Scientist: A tyrosine in a loop is the landmark of this site on elongation factor 1-beta from Sulfurisphaera tokodaii. The binder is a nanobody, and both chains are numbered sequentially, with no antibody scheme.

The target is: MTDVLVVVKVFPESDEVNLDNLYEEIGKKLPAGYKLVRKETEPIAYGLKALIAYVQMPENVEGGTDTLEEIINSIQGVSHAEVVGITRLGF

The starting nanobody is: QLQLVESGGGLVQAGGSMRLSCAASGSISFGSYGWHRQAPGKQRELVAAIGRRNIQYDDSVKGRFTISRDNTKNTVYLQMNSLKVEDTAVYYCARFLLRRSGPKLYWGQGTQVTVSS

Co-folded model of the target and the binder:
Amino acid sequence: MTDVLVVVKVFPESDEVNLDNLYEEIGKKLPAGYKLVRKETEPIAYGLKALIAYVQMPENVEGGTDTLEEIINSIQGVSHAEVVGITRLGF
Amino acid sequence: QLQLVESGGGLVQAGGSMRLSCAASGSISFGSYGWHRQAPGKQRELVAAIGRRNIQYDDSVKGRFTISRDNTKNTVYLQMNSLKVEDTAVYYCARFLLRRSGPKLYWGQGTQVTVSS
Repeated sequence: MTDVLVVVKVFPESDEVNLDNLYEEIGKKLPAGYKLVRKETEPIAYGLKALIAYVQMPENVEGGTDTLEEIINSIQGVSHAEVVGITRLGF
Repeated sequence: QLQLVESGGGLVQAGGSMRLSCAASGSISFGSYGWHRQAPGKQRELVAAIGRRNIQYDDSVKGRFTISRDNTKNTVYLQMNSLKVEDTAVYYCARFLLRRSGPKLYWGQGTQVTVSS
């Protein structure tokens, strides 16, 4: 069984978006078999920060990371989300 | 059609005060704004920035300058007190937006601030 760790950079709509709450909302909307592993923040500009979400998911999901991106981009308060890294997790 | 119009610049004596205004056109209720300045022979530098809840200042102006916003007028202000000759520069208003193609800064035309001794 092979999982991947997907790194998603999530740009909030404004600095009013609470990134901890956004991280929790992502977790609520993930499909079965997906797992939020950890989060980080990254400065963008003018004090605005991006959320860096680390998501573990099965490697062989149809459409790859497309569903994950669609889910995250649909969340209220997200301006844009993009996959910026994928790392294969082995036993 | 996003436009930023600065006003309020001019000549001021050292130790004096001046308020700059940046009026934004269009429907821009949400955004982050910054005041930048460019002195002769220098690179443009961030002076102050304001989001919906976060404010930041360059160390050289902290305690002397105050950035504020009036969302009903889509206007951002820079109150400059205790002005020094080294504050002489062209001051630019900028708006930061996140677009699908990534982060983008939109600039005004600038307003000259000259501080005389």

Colleague: Every structure and binding effect we discuss is computed, and none is an experimental result. The starting design has no reliably predicted position on the target.

Scientist: Does N54T, in the nanobody's CDR2, weaken or strengthen its grip?

Colleague: Neither, the prediction is equally poor. There is still no settled complex in which to compare contacts, so the start remains the working design.

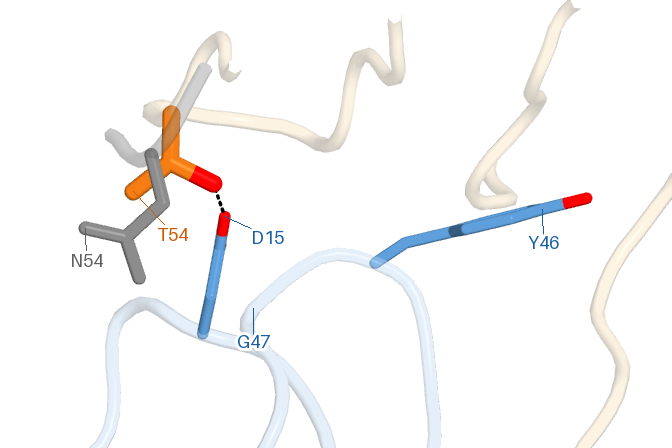
N54T near target D15, Y46 and G47, with the old side chain gray, the new one orange and target residues blue. In every panel, a dashed line is a polar contact in that particular model; the text goes by what most predictions agree on, which may be fewer bonds.

Scientist: Tell me what F96M, in CDR3, does to affinity.

Colleague: It raises predicted affinity. The nanobody now takes a definite position, with M96 against target A45, Y46 and L48. A flexible hydrophobic chain may fit there more easily than a rigid ring. This variant becomes the working design.

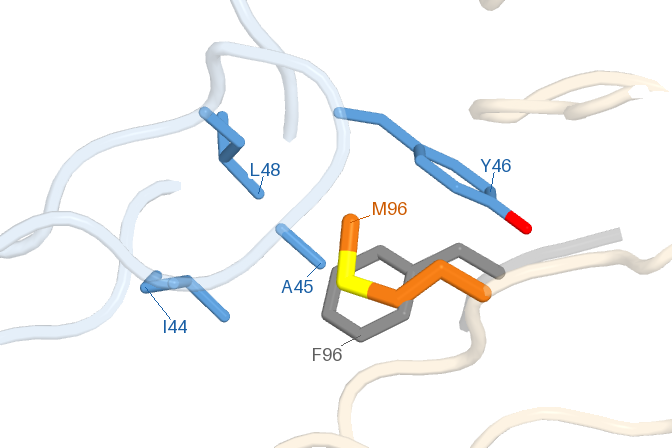
F96M beside target I44, A45, Y46 and L48.

Scientist: If R53N in CDR2 were the only difference from that design, would binding stay the same?

Colleague: Yes, about the same in the model, so R53 stays. Asparagine gives up the salt bridge and packing with target E16, but keeps the backbone hydrogen bond to target D15 and adds another bond to that residue. These may offset each other.

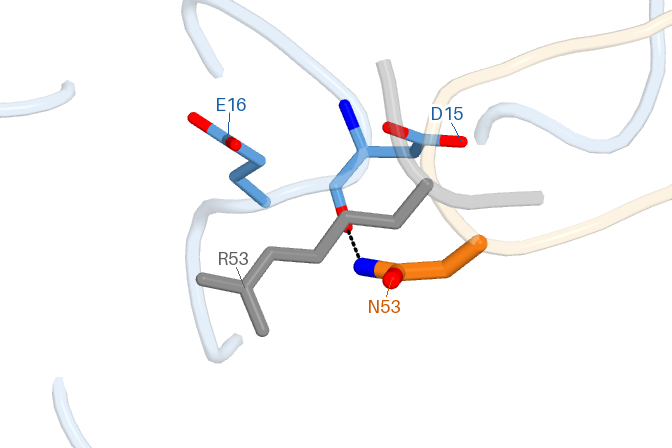
R53N beside target D15 and E16.

Scientist: Does L98I in CDR3 loosen or tighten the grip?

Colleague: It tightens the predicted grip slightly and is kept. Leucine lies against target F11, I44 and L48, while isoleucine meets F11 and S79. Both are hydrophobic and the same size, so the gain may come from shape.

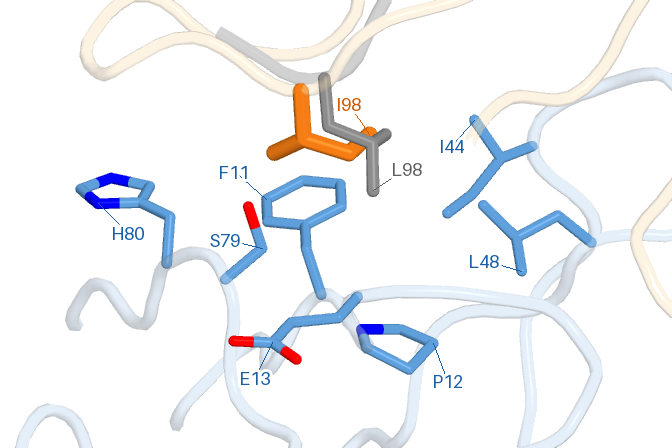
L98I among target residues including F11, I44, L48 and S79.

Scientist: What does I98Q do to affinity?

Colleague: It lowers predicted affinity sharply, and I98 stays. The nanobody can no longer be placed with confidence. A polar amide is probably a poor replacement for hydrocarbon against the ring of target F11.

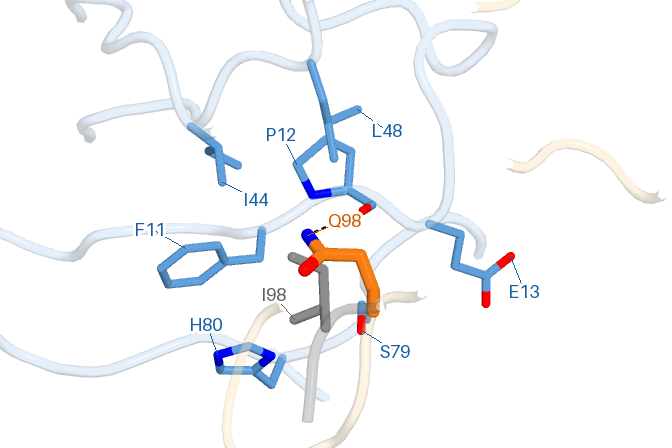
I98Q among target residues including F11, I44, L48 and S79.

Scientist: With only A49D changed, in CDR2, would binding stay the same?

Colleague: No, it is predicted to decrease, so A49 stays. Both side chains touch target Y46, but with aspartate, binder R53 loses its backbone hydrogen bond to target D15, and binder Q56 loses contact with target Y46 and G47. Burying a charge beside the ring is a likely cost.

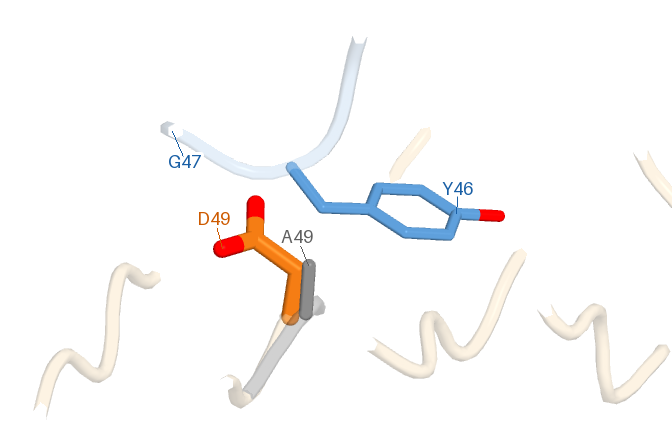
A49D beside target Y46 and G47.

Scientist: Does N54T together with P103G, in CDR3, weaken or strengthen the grip?

Colleague: The pair weakens it in the model and is dropped. In the working design, N54 hydrogen bonds to target D15 and P103 rests on target F11 and I44. With both mutations the placement becomes uncertain, and this variant cannot separate their effects.

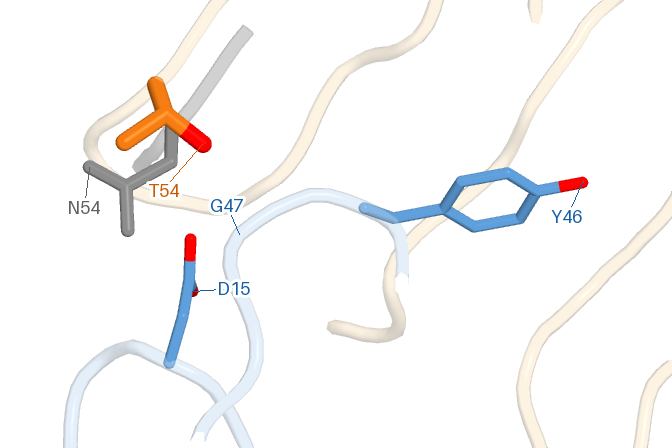
N54T near target D15, Y46 and G47.

Scientist: Tell me what S29I, in CDR1, does to affinity.

Colleague: It leaves predicted affinity about unchanged and is not kept. Some contacts shift elsewhere, but neither side chain touches the target consistently, so the added hydrophobic bulk probably has nothing to work on.

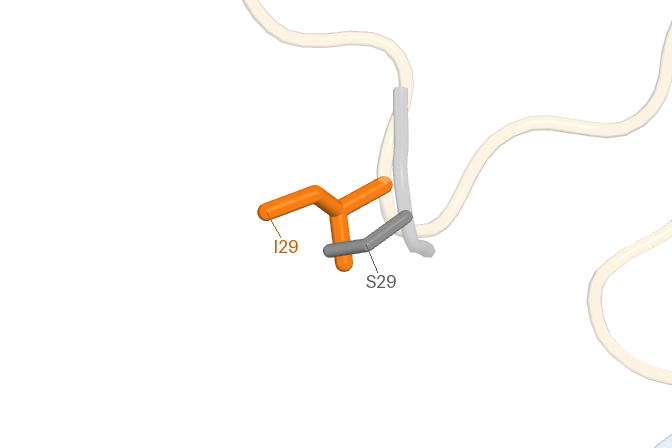
S29I, with no target residue close enough to draw.

Scientist: If R52V in CDR2 were the only difference, would binding hold steady?

Colleague: Yes, the prediction is much the same, so the working design is unchanged. Valine loses the salt bridge to target E16 and the contact with target S14, yet still touches E16 and keeps the backbone hydrogen bond to target D15. The charge appears dispensable.

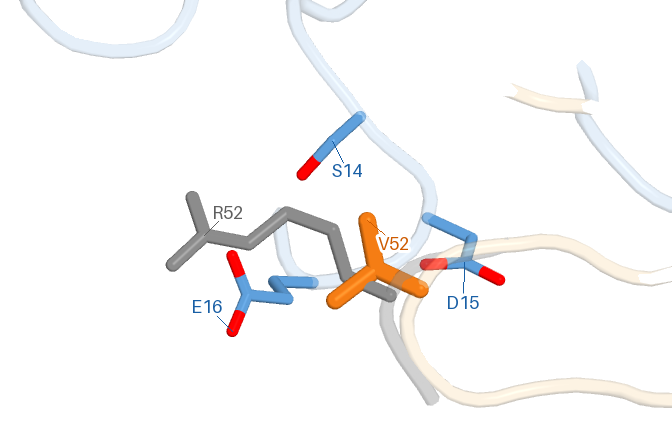
R52V beside target S14, D15 and E16.

Scientist: And does R52S weaken or strengthen the grip?

Colleague: Neither, the modelled grip is essentially unchanged, and serine is not adopted. It also touches target E16 and keeps the bond to target D15, as one might expect of a bond made by the backbone.

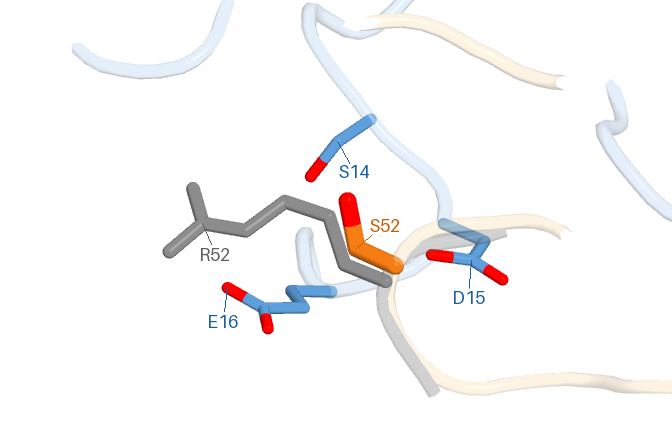
R52S beside target S14, D15 and E16.

Scientist: What do M96L and P103G together do to affinity?

Colleague: They raise predicted affinity, and both are carried forward. Leucine covers target I44, A45, Y46 and L48, just as methionine does by this stage, while glycine only grazes target F11 and I44, where proline sits firmly. Leucine may fit better or glycine may relax CDR3, but neither can be credited alone.

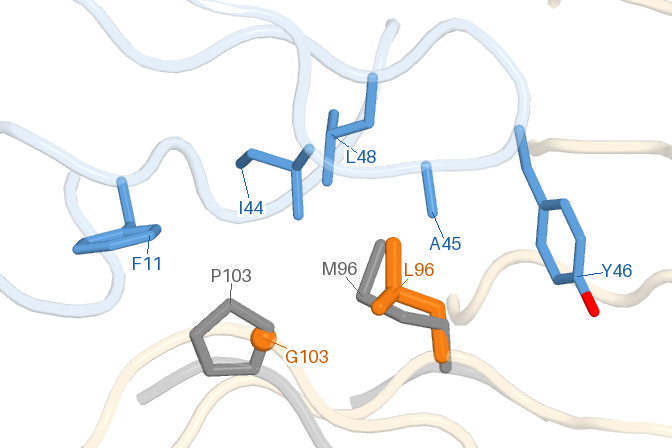
M96L and P103G with target F11, I44, A45, Y46 and L48.

Scientist: Would binding stay the same with just Y33F, in CDR1?

Colleague: No, it is predicted to increase slightly, and F33 is kept. Either ring only brushes target Y46, so the contacts do not explain why removing the hydroxyl helps.

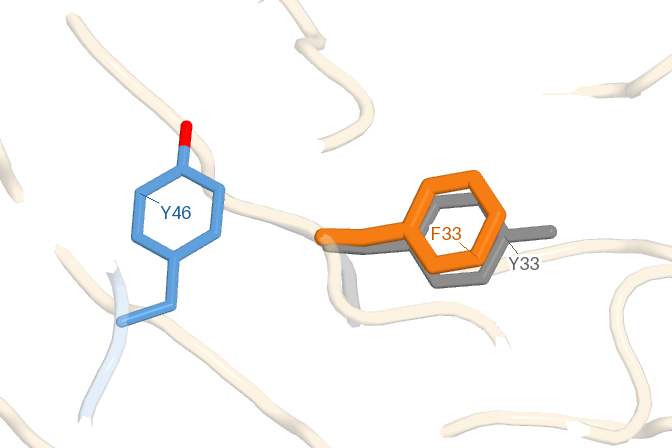
Y33F near target Y46.

Scientist: Does G34W, next along CDR1, loosen or tighten the grip?

Colleague: It loosens the predicted grip greatly, so G34 stays. Glycine sits just within reach of target Y46, and with tryptophan no dependable complex emerges. There is probably no room for so large a side chain.

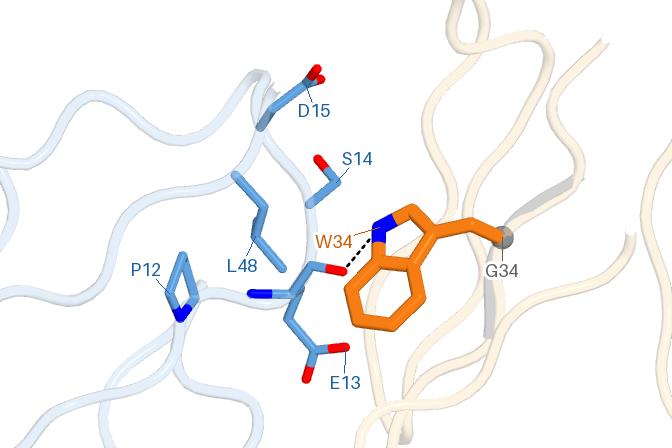
G34W, with the old binder laid onto the new pose, near target P12, E13, S14, D15 and L48.

Scientist: Tell me what G102R, in CDR3, does to affinity.

Colleague: It leaves computed affinity about the same and is set aside. Glycine skims target F11, whereas arginine forms a salt bridge with target E82, and other contacts come and go. The cost of taking charged groups out of water may cancel the benefit of pairing them.

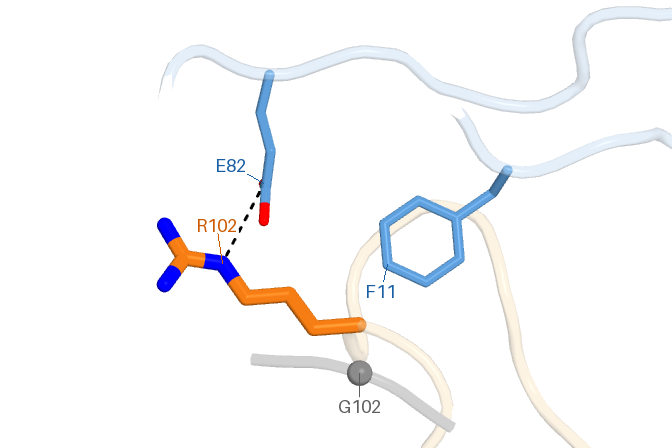
G102R with target F11 and E82.

Scientist: If R52V were the only difference from the present working design, would binding stay the same?

Colleague: No, this time it is predicted to increase, and V52 is kept. Valine loses the salt bridge but preserves the contacts with target S14 and E16 and the backbone bond to target D15. The design now carries M96L, P103G and Y33F, which may seat valine better, since it misses S14 without them.

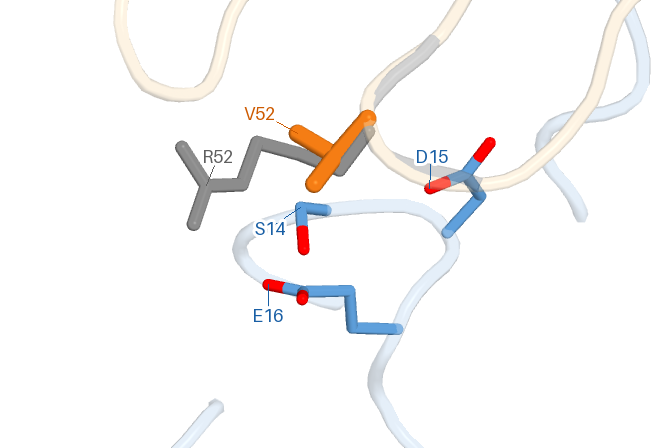
R52V beside target S14, D15 and E16.

Scientist: Does S101G in CDR3 weaken or strengthen the grip?

Colleague: It strengthens the modelled grip and joins the working design. Both residues hydrogen bond to target E82 through their backbone, so the contacts offer no explanation. Glycine may let the loop make that bond with less strain.

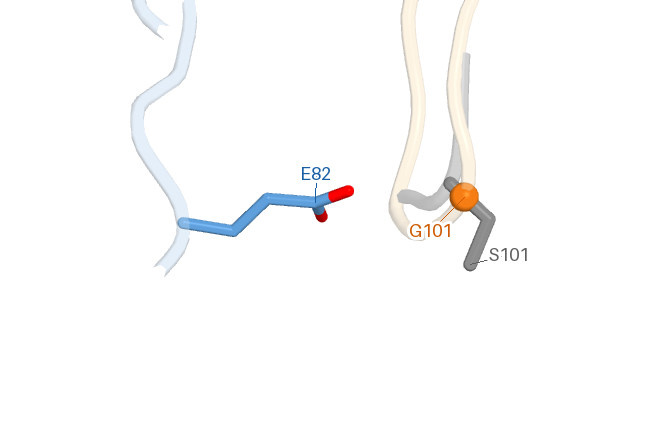
S101G beside target E82.

Scientist: What does G102R do to affinity in this setting?

Colleague: It lowers predicted affinity, so G102 stays. Glycine lightly touches target F11 and E82, while arginine only grazes F11 and makes no salt bridge. Binder R53 gains one with target E16, but binder G101, F30 and H36 lose contacts with target E82, S14 and Y46, respectively. The effect of arginine seems to depend on its surroundings, which now include V52 and G101.

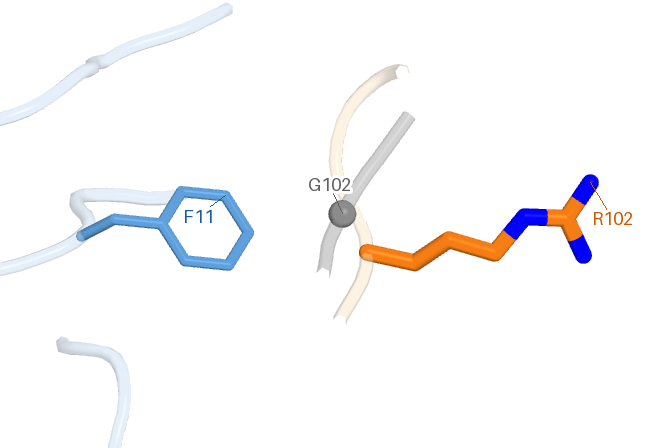
G102R near target F11.

Scientist: Which design comes out best overall?

Colleague: The one carrying Y33F, R52V, F96L, L98I, S101G and P103G. It is predicted to bind far better than the start, with a confidently modelled interface.

Its sequence is: QLQLVESGGGLVQAGGSMRLSCAASGSISFGSFGWHRQAPGKQRELVAAIGVRNIQYDDSVKGRFTISRDNTKNTVYLQMNSLKVEDTAVYYCARLLIRRGGGKLYWGQGTQVTVSS

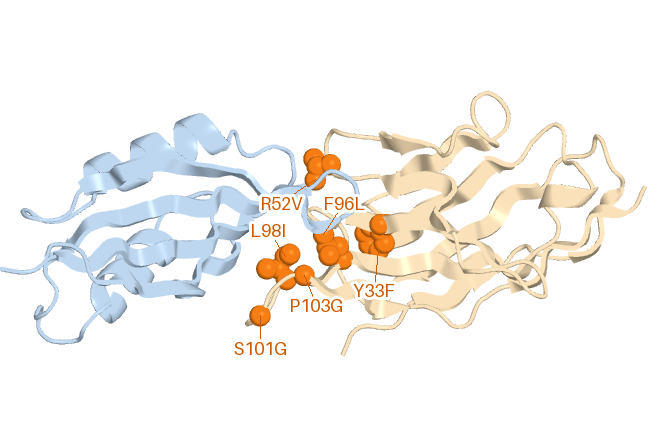
The final complex, with the target pale blue, the binder pale orange and side chains that differ from the start as orange spheres.

Scientist: So what does this target want from a binder?

Colleague: The predictions favor a close, largely nonpolar fit around target Y46, made by binder S32, H36, L46, A49, L96 and L105, with H36 adding a hydrogen bond. They favor aliphatic side chains in CDR3, with leucine at 96 against target I44, A45, Y46 and L48, and isoleucine at 98 against target F11 and I44.

In the model, binder positions 52 to 54 hold target D15 largely through backbone hydrogen bonds, with valine suiting 52 in the final setting and the N54 side chain adding a bond. Binder positions 101 to 103 do well as glycines, with 101 bonding to target E82, though the effect of G103 is never isolated.

The predictions argue against great bulk at binder position 34, a negative charge at 49 and a polar amide at 98. They also give little reason to chase the target's acidic residues with arginine, since those salt bridges bring no clear predicted gain.